A minibinder against a MoaD/ThiS family protein

Our starting design is an 81-residue minibinder that lays two helices against a MoaD/ThiS family protein from a Thorarchaeota archaeon. Nothing here is measured in a lab: the structures are computed, and every outcome is a prediction of how well the two chains fit together.

The target, possibly one domain of the protein: MTARVRIRVKLYATLKRFAPPGVGLGEAFTLELEEGTIGEAIGRLGIPDDDVSIVMVNGVQVRDRNHVLNGGDLLVMFPPIGGGAGAY

The starting binder: DERRKSKQNIKLLERIEKKLEKIMKSKKSREDKRRLVRRIRLFLRRFSEEVKETNGKYSPRVRRFIRKVRRIAREYLRSLR

Here is the predicted structure of the unmutated complex.
């Protein structure tokens, strides 16, 4: 058994299609990470990086994909509002 | 630490407020403006919920800023009818 960082994730709007089957709207799900970074989480969920615009950790916006998450953290992600690269 | 967390959220809210202004001043159609402002209103609602769920009572300044930007978005949407 390898030590891993276990977090909770919420995906909003169009990102919800990357959630595991059976996860409802606005419902959190568990994700296990090895390195524990936001970038790793996005990659493991199969989300293209350009599809993620706003990221929150425990209710606070975080812009750094290299941010290291702690066990039990809540990671929340939103897509671009305008649908283009210049949204936000 | 509380001050730092509030600052990050307030910076985001300031960017959203500027985005709303840019949308309203743009040459986009009325329908396109309505669509974008509605998307921002939905984002602000979800953002507010996430701030409340995890930061709760610790961020009264952030809550006031959220209410301000939500009010501005609502007024802009109303003006586009």
């Amino acid at each position: 058994m390898t030590a891993r960082v276990r977090i909770r994730v919420k995906l909003y709007a169009t990102l919800k299609r990357f959630a595991p089957p059976g996860v409802g709207l606005g419902e959190a799900f568990t994700l296990e990470l090895e390195e524990g970074t936001i970038g790793e989480a996005i990659g493991r969920l199969g989300i293209p990086d350009d599809d993620v615009s706003i990221v929150m950790v425990n209710g606070v916006q975080v812009r750094d994909r290299n941010h290291v998450l702690n066990g039990g953290d809540l990671l929340v992600m939103f897509p671009p509002i305008g649908g283009g690269a210049g949204a936000y | 630490d509380e001050r730092r967390k509030s600052k990050q959220n307030i910076k985001l809210l300031e960017r959203i407020e500027k985005k709303l202004e840019k949308i309203m001043k743009s040459k986009k159609s009325r329908e396109d403006k309505r669509r974008l402002v509605r998307r921002i209103r939905l984002f602000l609602r979800r953002f507010s919920e996430e701030v409340k769920e995890t930061n709760g009572k610790y961020s009264p300044r952030v809550r006031r800023f959220i209410r301000k930007v939500r009010r501005i978005a609502r007024e802009y949407l109303r003006s586009l009818r």

On the binder's first helix, K5 and Q8 rest on target V60, N9 hydrogen bonds to the backbone of target G59 and Q61, and L12 touches target I54 and Q61. On the second, F43 and F47 cover hydrophobic residues of the target's strands, E50 pairs with target K10, and T54 meets the loop at target N58 and G59.

We begin with N9F and R15N, and predicted binding is much weaker. The model cannot place this variant reliably, so we have only the old contacts to go on. Phenylalanine cannot make the hydrogen bonds that N9 offers the target backbone, which may outweigh any relief from removing R15's positive charge near target R63.

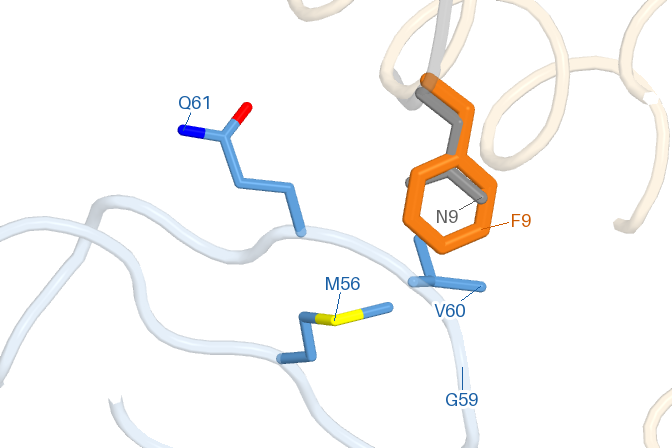
N9F laid onto the earlier pose near target G59, V60 and Q61, with the old side chain gray, the new one orange and the target's residues blue. Each close-up shows one of several predicted models, with close polar atoms joined by dashes; a bond that most other predictions lack is treated as absent in the text.

Next come K5F and T54V, which weaken predicted binding sharply. F5 lies on target V60 as the lysine did. Valine is about the size of threonine and still touches target N58 and G59, but has no hydroxyl to bond with their backbone. That loss could matter, though so could the new aromatic ring.

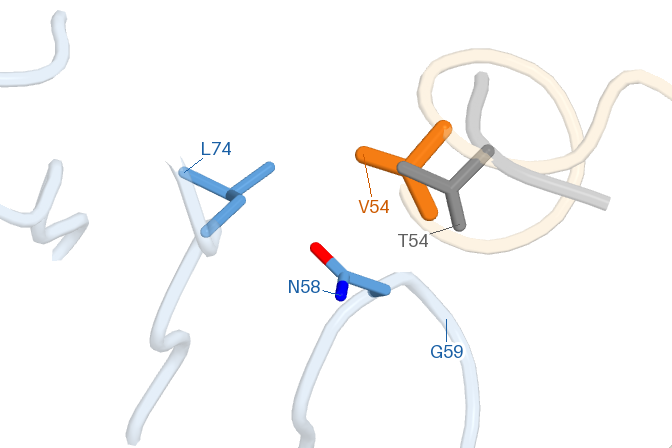
T54V beside target N58, G59 and L74.

Round three combines R15L, F43Y and F47Y. Predicted binding falls a long way. Locally the tyrosines look comfortable: Y43 keeps the old packing and adds a hydrogen bond to the backbone of target P79, while Y47 extends from target M56 to I54 and F78. L15 only grazes target I81. Elsewhere, however, binder N9 loses both backbone hydrogen bonds and T54 loses one, so the new contacts may come at the cost of the fit along the target loop.

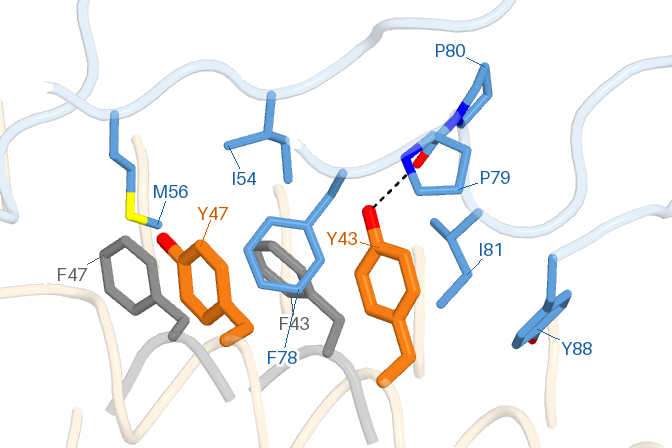
F43Y and F47Y among target I54, M56, F78, P79 and I81.

With Q8L and I40K, predicted binding is weaker. Position 8 moves from target V60 to Q61 and R63, and K40 stays on target I81, adding a hydrogen bond to its backbone. Binder K52 now reaches target G59, while N9 trades its backbone bonds for a different bond to target Q61. The first helix seems to have slipped, and either change could be responsible.

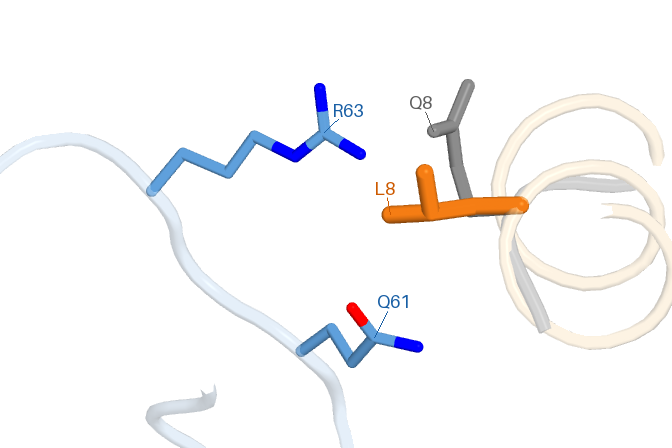
Q8L near target Q61 and R63, with the old binder laid onto the new pose.

F43L together with T54D gives much weaker predicted binding. The leucine keeps target I54 and F78 but exchanges I81 for Y88, and the aspartate has no lasting contact with the loop that threonine held. A smaller side chain may cover the hydrophobic patch less well, and a negative charge may sit poorly beside backbone carbonyls.

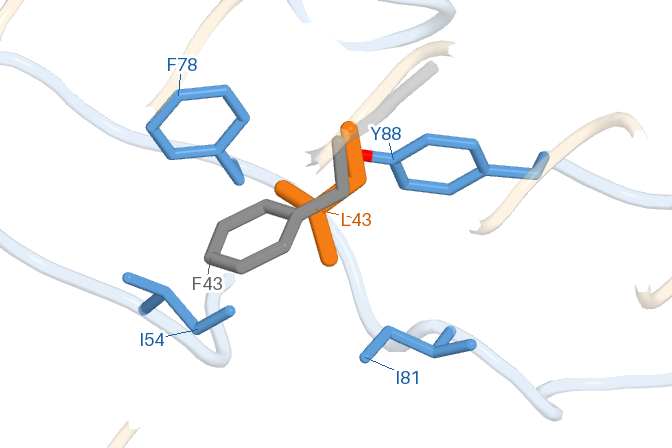
F43L with target I54, F78, I81 and Y88.

Now take R39M, F47Q and N55S. Predicted binding drops steeply, and the binder adopts another pose in which none of the three holds on to the target. Previously R39 bonded to the backbone of target I81, F47 covered target M56, and N55 only brushed the target loop. Replacing the ring on that methionine with a polar amide is one plausible cause.

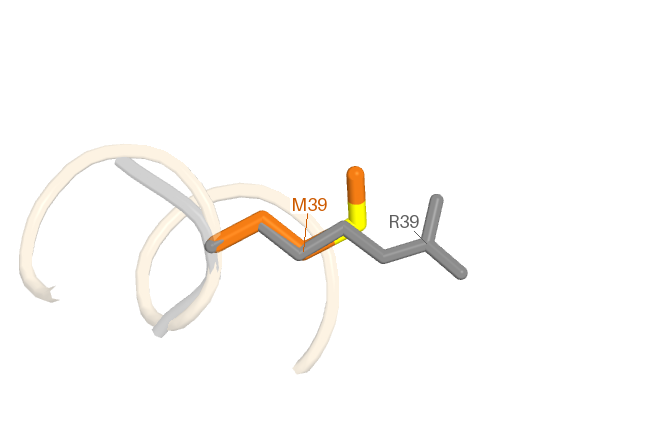
R39M, with the old binder laid onto the new pose and no target residue close enough to draw.

The seventh round brings N9A, K19R and E50R, and predicted binding is far weaker. Again the binder sits differently, with all three positions out of contact. K19 had no regular partner, but alanine removes N9's hydrogen bonding, and E50 had a salt bridge to target K10 and a hydrogen bond to target Y12. An arginine there would put positive charge against positive charge.

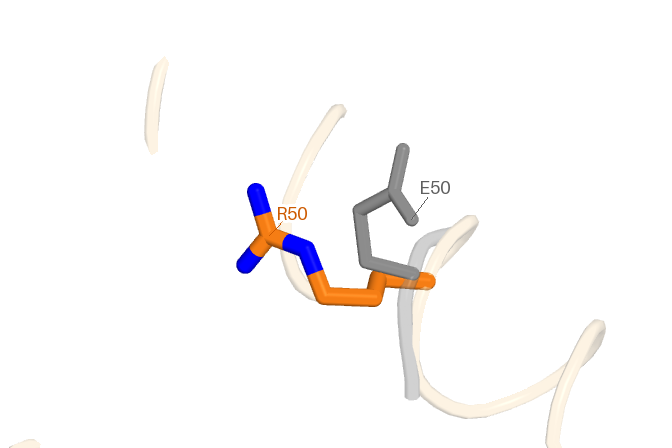
E50R, with the old binder laid onto the new pose and no target residue within drawing range.

K5V, Q8Y and R39V make predicted binding weaker. Both new side chains on the first helix still rest on target V60. The clearer difference is at position 39, where valine gives up arginine's packing and hydrogen bond at target I81 and touches target Y88 instead. That may be a poor exchange, although we cannot separate it from the other two changes.

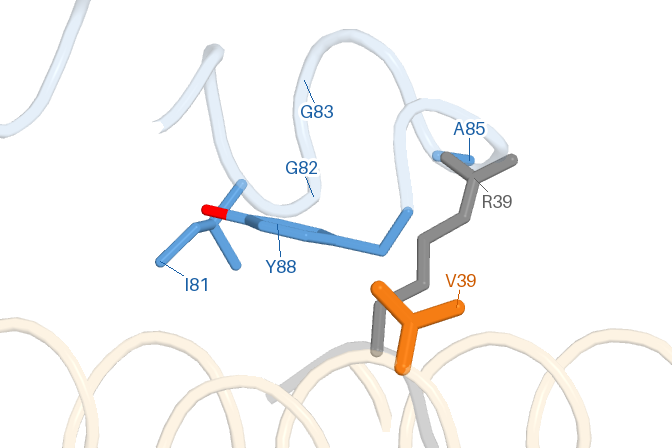
R39V near target I81, G82 and Y88.

For I16A with F43W, predicted binding is much weaker. Position 16 has no steady partner on the target before or after, and tryptophan keeps all of phenylalanine's partners while adding target Y88. The contacts do not explain this result. The larger ring may fit awkwardly, or alanine may loosen the binder's own packing.

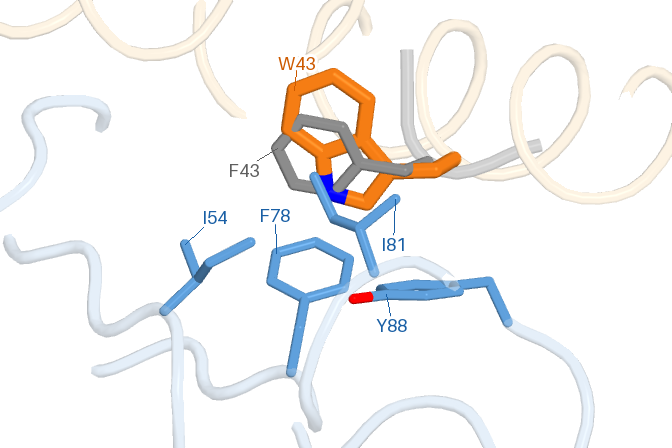
F43W against target I54, F78, I81 and Y88.

Round ten pairs Q8I with N55H, and predicted binding is stronger. Where glutamine touched only target V60, isoleucine packs on both V60 and Q61, and binder R15 gains a hydrogen bond to target Q61. H55 makes no consistent contact, so the branched hydrophobic side chain on a valine is the likelier, though unproven, explanation. Notice that binder T54 loses its backbone hydrogen bonds here, so those bonds are evidently dispensable in this setting. This becomes the best design so far, and we carry both changes forward.

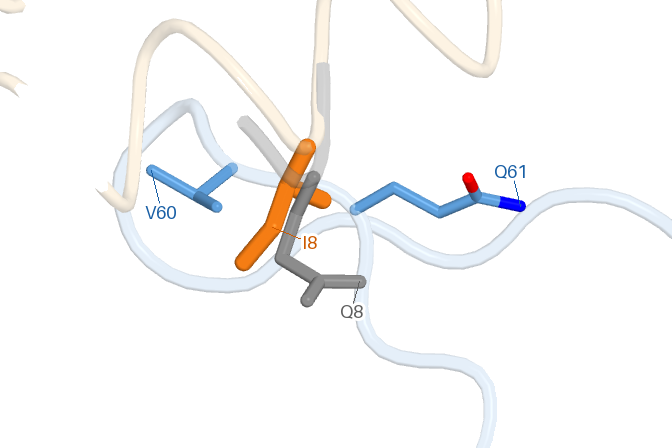
Q8I beside target V60 and Q61.

On that new footing, R15Y and I16R leave predicted binding far weaker, with no trustworthy placement of the binder. In the best design so far, R15 bonds to target Q61, and both R15 and I16 pack on target Y88. The changes may disrupt that arrangement, particularly by putting a charge where a hydrophobic side chain met the ring.

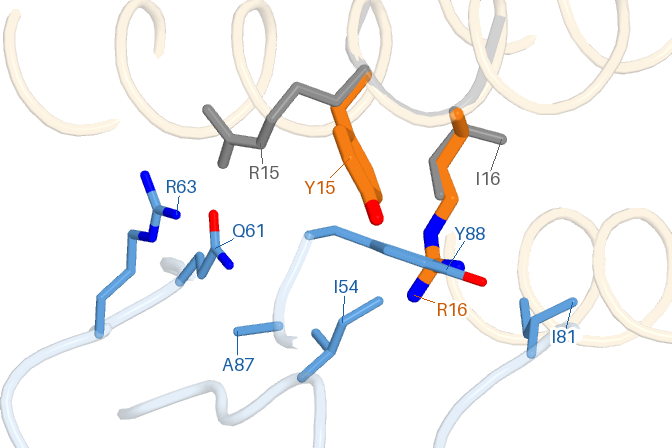
R15Y and I16R laid onto the earlier pose, near target Q61, R63, I81 and Y88.

Then come I8R, F43I and E50K. The result is much weaker predicted binding, in a different pose where all three positions lose their partners. Position 8 no longer offers a hydrophobic branch to target V60, position 43 loses its ring, and position 50 again turns positive where it used to pair with target K10. Any of these could dislodge the binder.

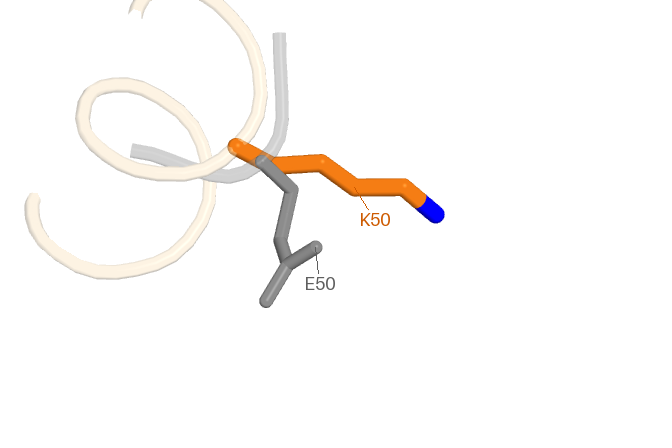
E50K, with the old binder laid onto the new pose and no target residue near enough to show.

I8M and F43D also weaken predicted binding greatly, and the model finds no convincing complex. Methionine preserves the hydrophobic character that I8 brings to target V60 and Q61. Aspartate is the more suspect change, since it would bury a charge among target I54, F78 and I81 with nothing to neutralize it.

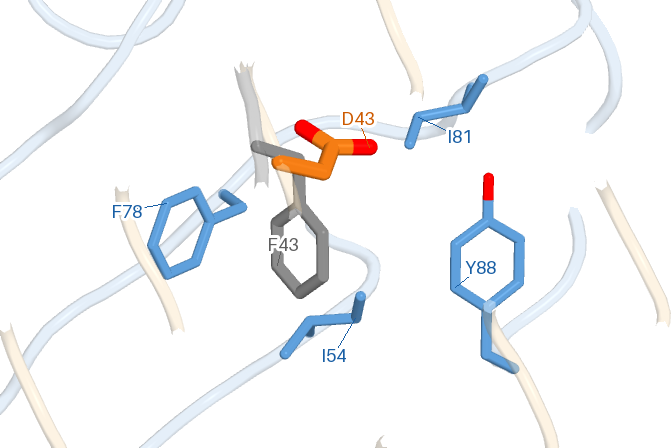
F43D laid onto the earlier pose, among target I54, F78, I81 and Y88.

In round fourteen we have F47D and E50D, and predicted binding is far weaker. The binder moves, and neither aspartate keeps hold of the target. D47 is a poor chemical match for target M56, which phenylalanine covered. D50 keeps its negative charge but is one carbon shorter, so it may struggle to reach target K10 and Y12 while also packing on M56 and V76.

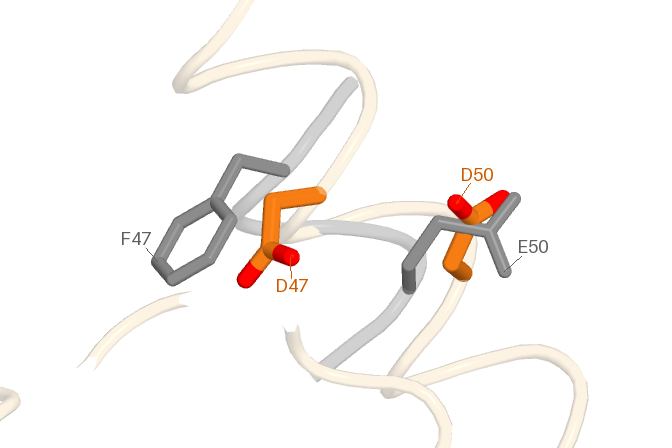
E50D and F47D, with the old binder laid onto the new pose and no target residue close enough to draw.

With L36F, F47V and Y58R, predicted binding again falls sharply. L36 had only skimmed target I81 and G82, and binder position 58 has no regular contact either way. Valine loses F47's contact with target M56, the pose shifts, and binder E50 stops packing on target K10 and M56. This suggests that the ring at 47 helps hold its neighbor in place.

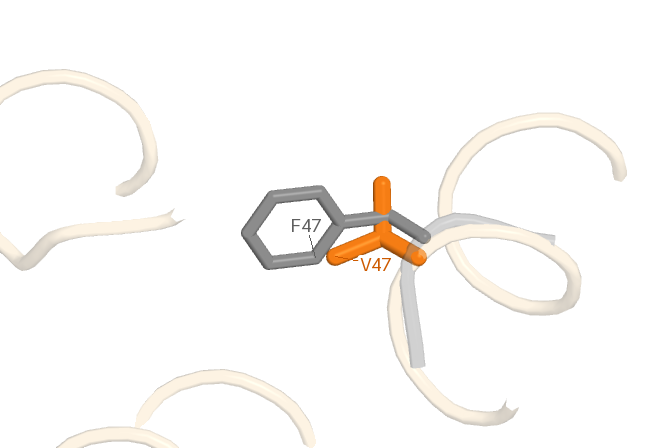
F47V, with the old binder laid onto the new pose and no target residue in range.

N9Y and T54S give much weaker predicted binding and no dependable pose. By now T54 only brushes target N58 and G59, so serine looks like the milder change. Tyrosine puts a bulky ring where a small amide bonded to the backbone of target G59 and Q61, echoing the earlier phenylalanine.

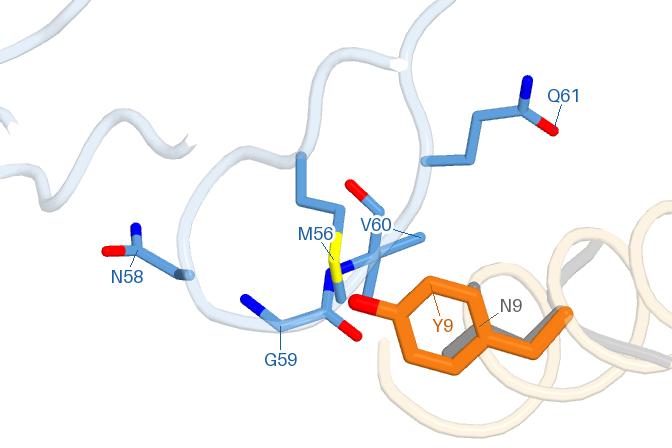
N9Y laid onto the earlier pose, near target N58, G59, V60 and Q61.

Round seventeen combines R46N, E49K and Y58R, and predicted binding comes out stronger. N46 packs on target Y12 and F78, as arginine did, and binder H55 now touches target G59 and bonds to its backbone. K49, where glutamate had no steady partner, brings a like charge near target K10, which would ordinarily be a cost, and R58 stays out of contact. The gain may reflect better seating of the end of the helix, but no single change can claim it. All three stay in what is now the best design so far.

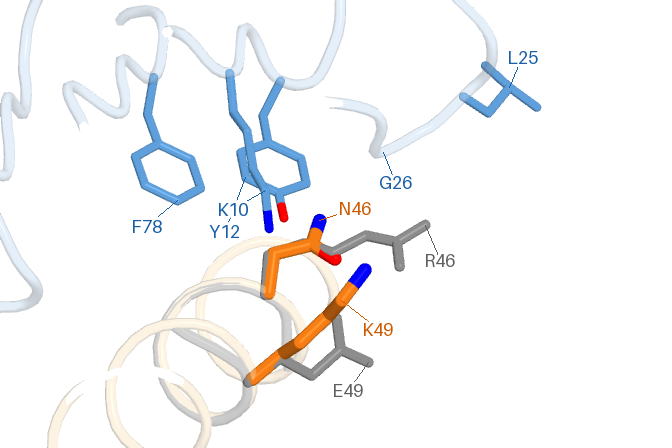
R46N and E49K near target K10, Y12 and F78.

After I40A and R81Q, predicted binding is about the same. Alanine still touches target I81, suggesting that position 40 needs little bulk, and binder position 81 has no lasting contact in either form. Binder H55 loses a hydrogen bond to the backbone of target N58 without evident cost. Neither change is kept.

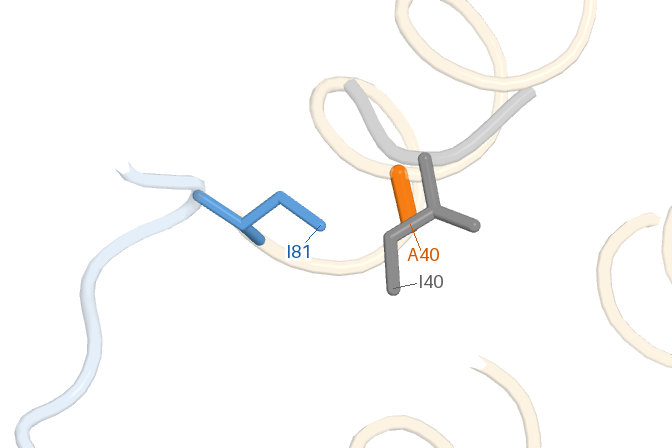
I40A beside target I81.

L12W with I40L makes predicted binding much weaker, and the model cannot settle on a pose. L12 fits among target I54, Q61 and Y88, where tryptophan may simply be too large. Leucine in place of the isoleucine on target I81 seems gentler, though it is not tested alone.

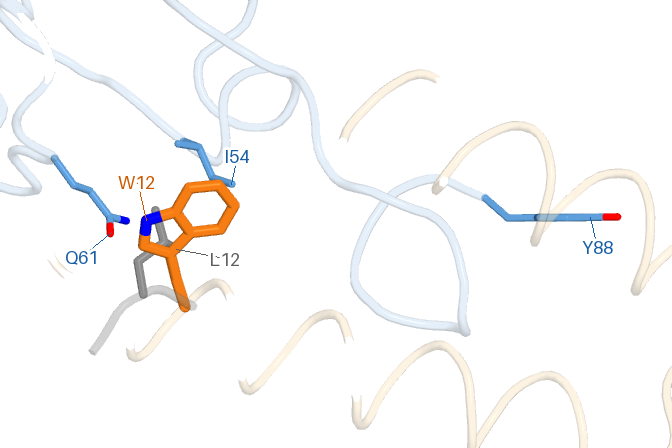
L12W with target I54, Q61 and Y88.

The best design overall is therefore the one from round seventeen, carrying Q8I, R46N, E49K, N55H and Y58R. Its interface is modelled with confidence, and its predicted binding is stronger than that of the starting design.

The final binder: DERRKSKINIKLLERIEKKLEKIMKSKKSREDKRRLVRRIRLFLRNFSKEVKETHGKRSPRVRRFIRKVRRIAREYLRSLR

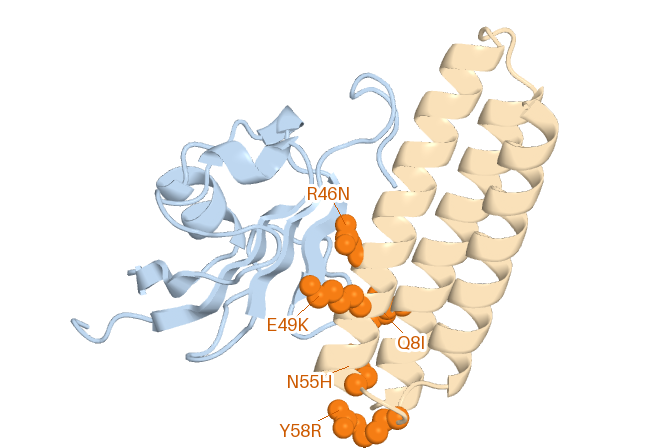
The whole final complex, with the target pale blue, the binder pale orange and the side chains that differ from the start as orange spheres.

So what does this target want? With the caution that changes always come in groups, the predictions favor a hydrophobic center with polar anchors around it. Binder F43 covers target I54, F78 and I81, F47 covers target M56, and L12 sits against target I54, Q61 and Y88. Every variant that replaces one of these three has much weaker predicted binding, even when the replacement is aromatic. At binder position 50 the predictions favor glutamate, with the charge and reach to engage target K10 and Y12. At position 9 they favor asparagine, a small amide for the backbone of target G59 and Q61.

Around the edges, the favored design puts isoleucine 8 on target V60, arginine 15 by target Q61 and Y88, arginine 39 on target I81, asparagine 46 on target Y12 and F78, and histidine 55 against the target's N58 and G59 loop. Position 40 tolerates alanine. The predictions argue against charged or polar groups at 43 and 47, a positive charge at 50, and large rings at 9 and 12. They also warn us against adding contacts in one place while loosening the anchors in another.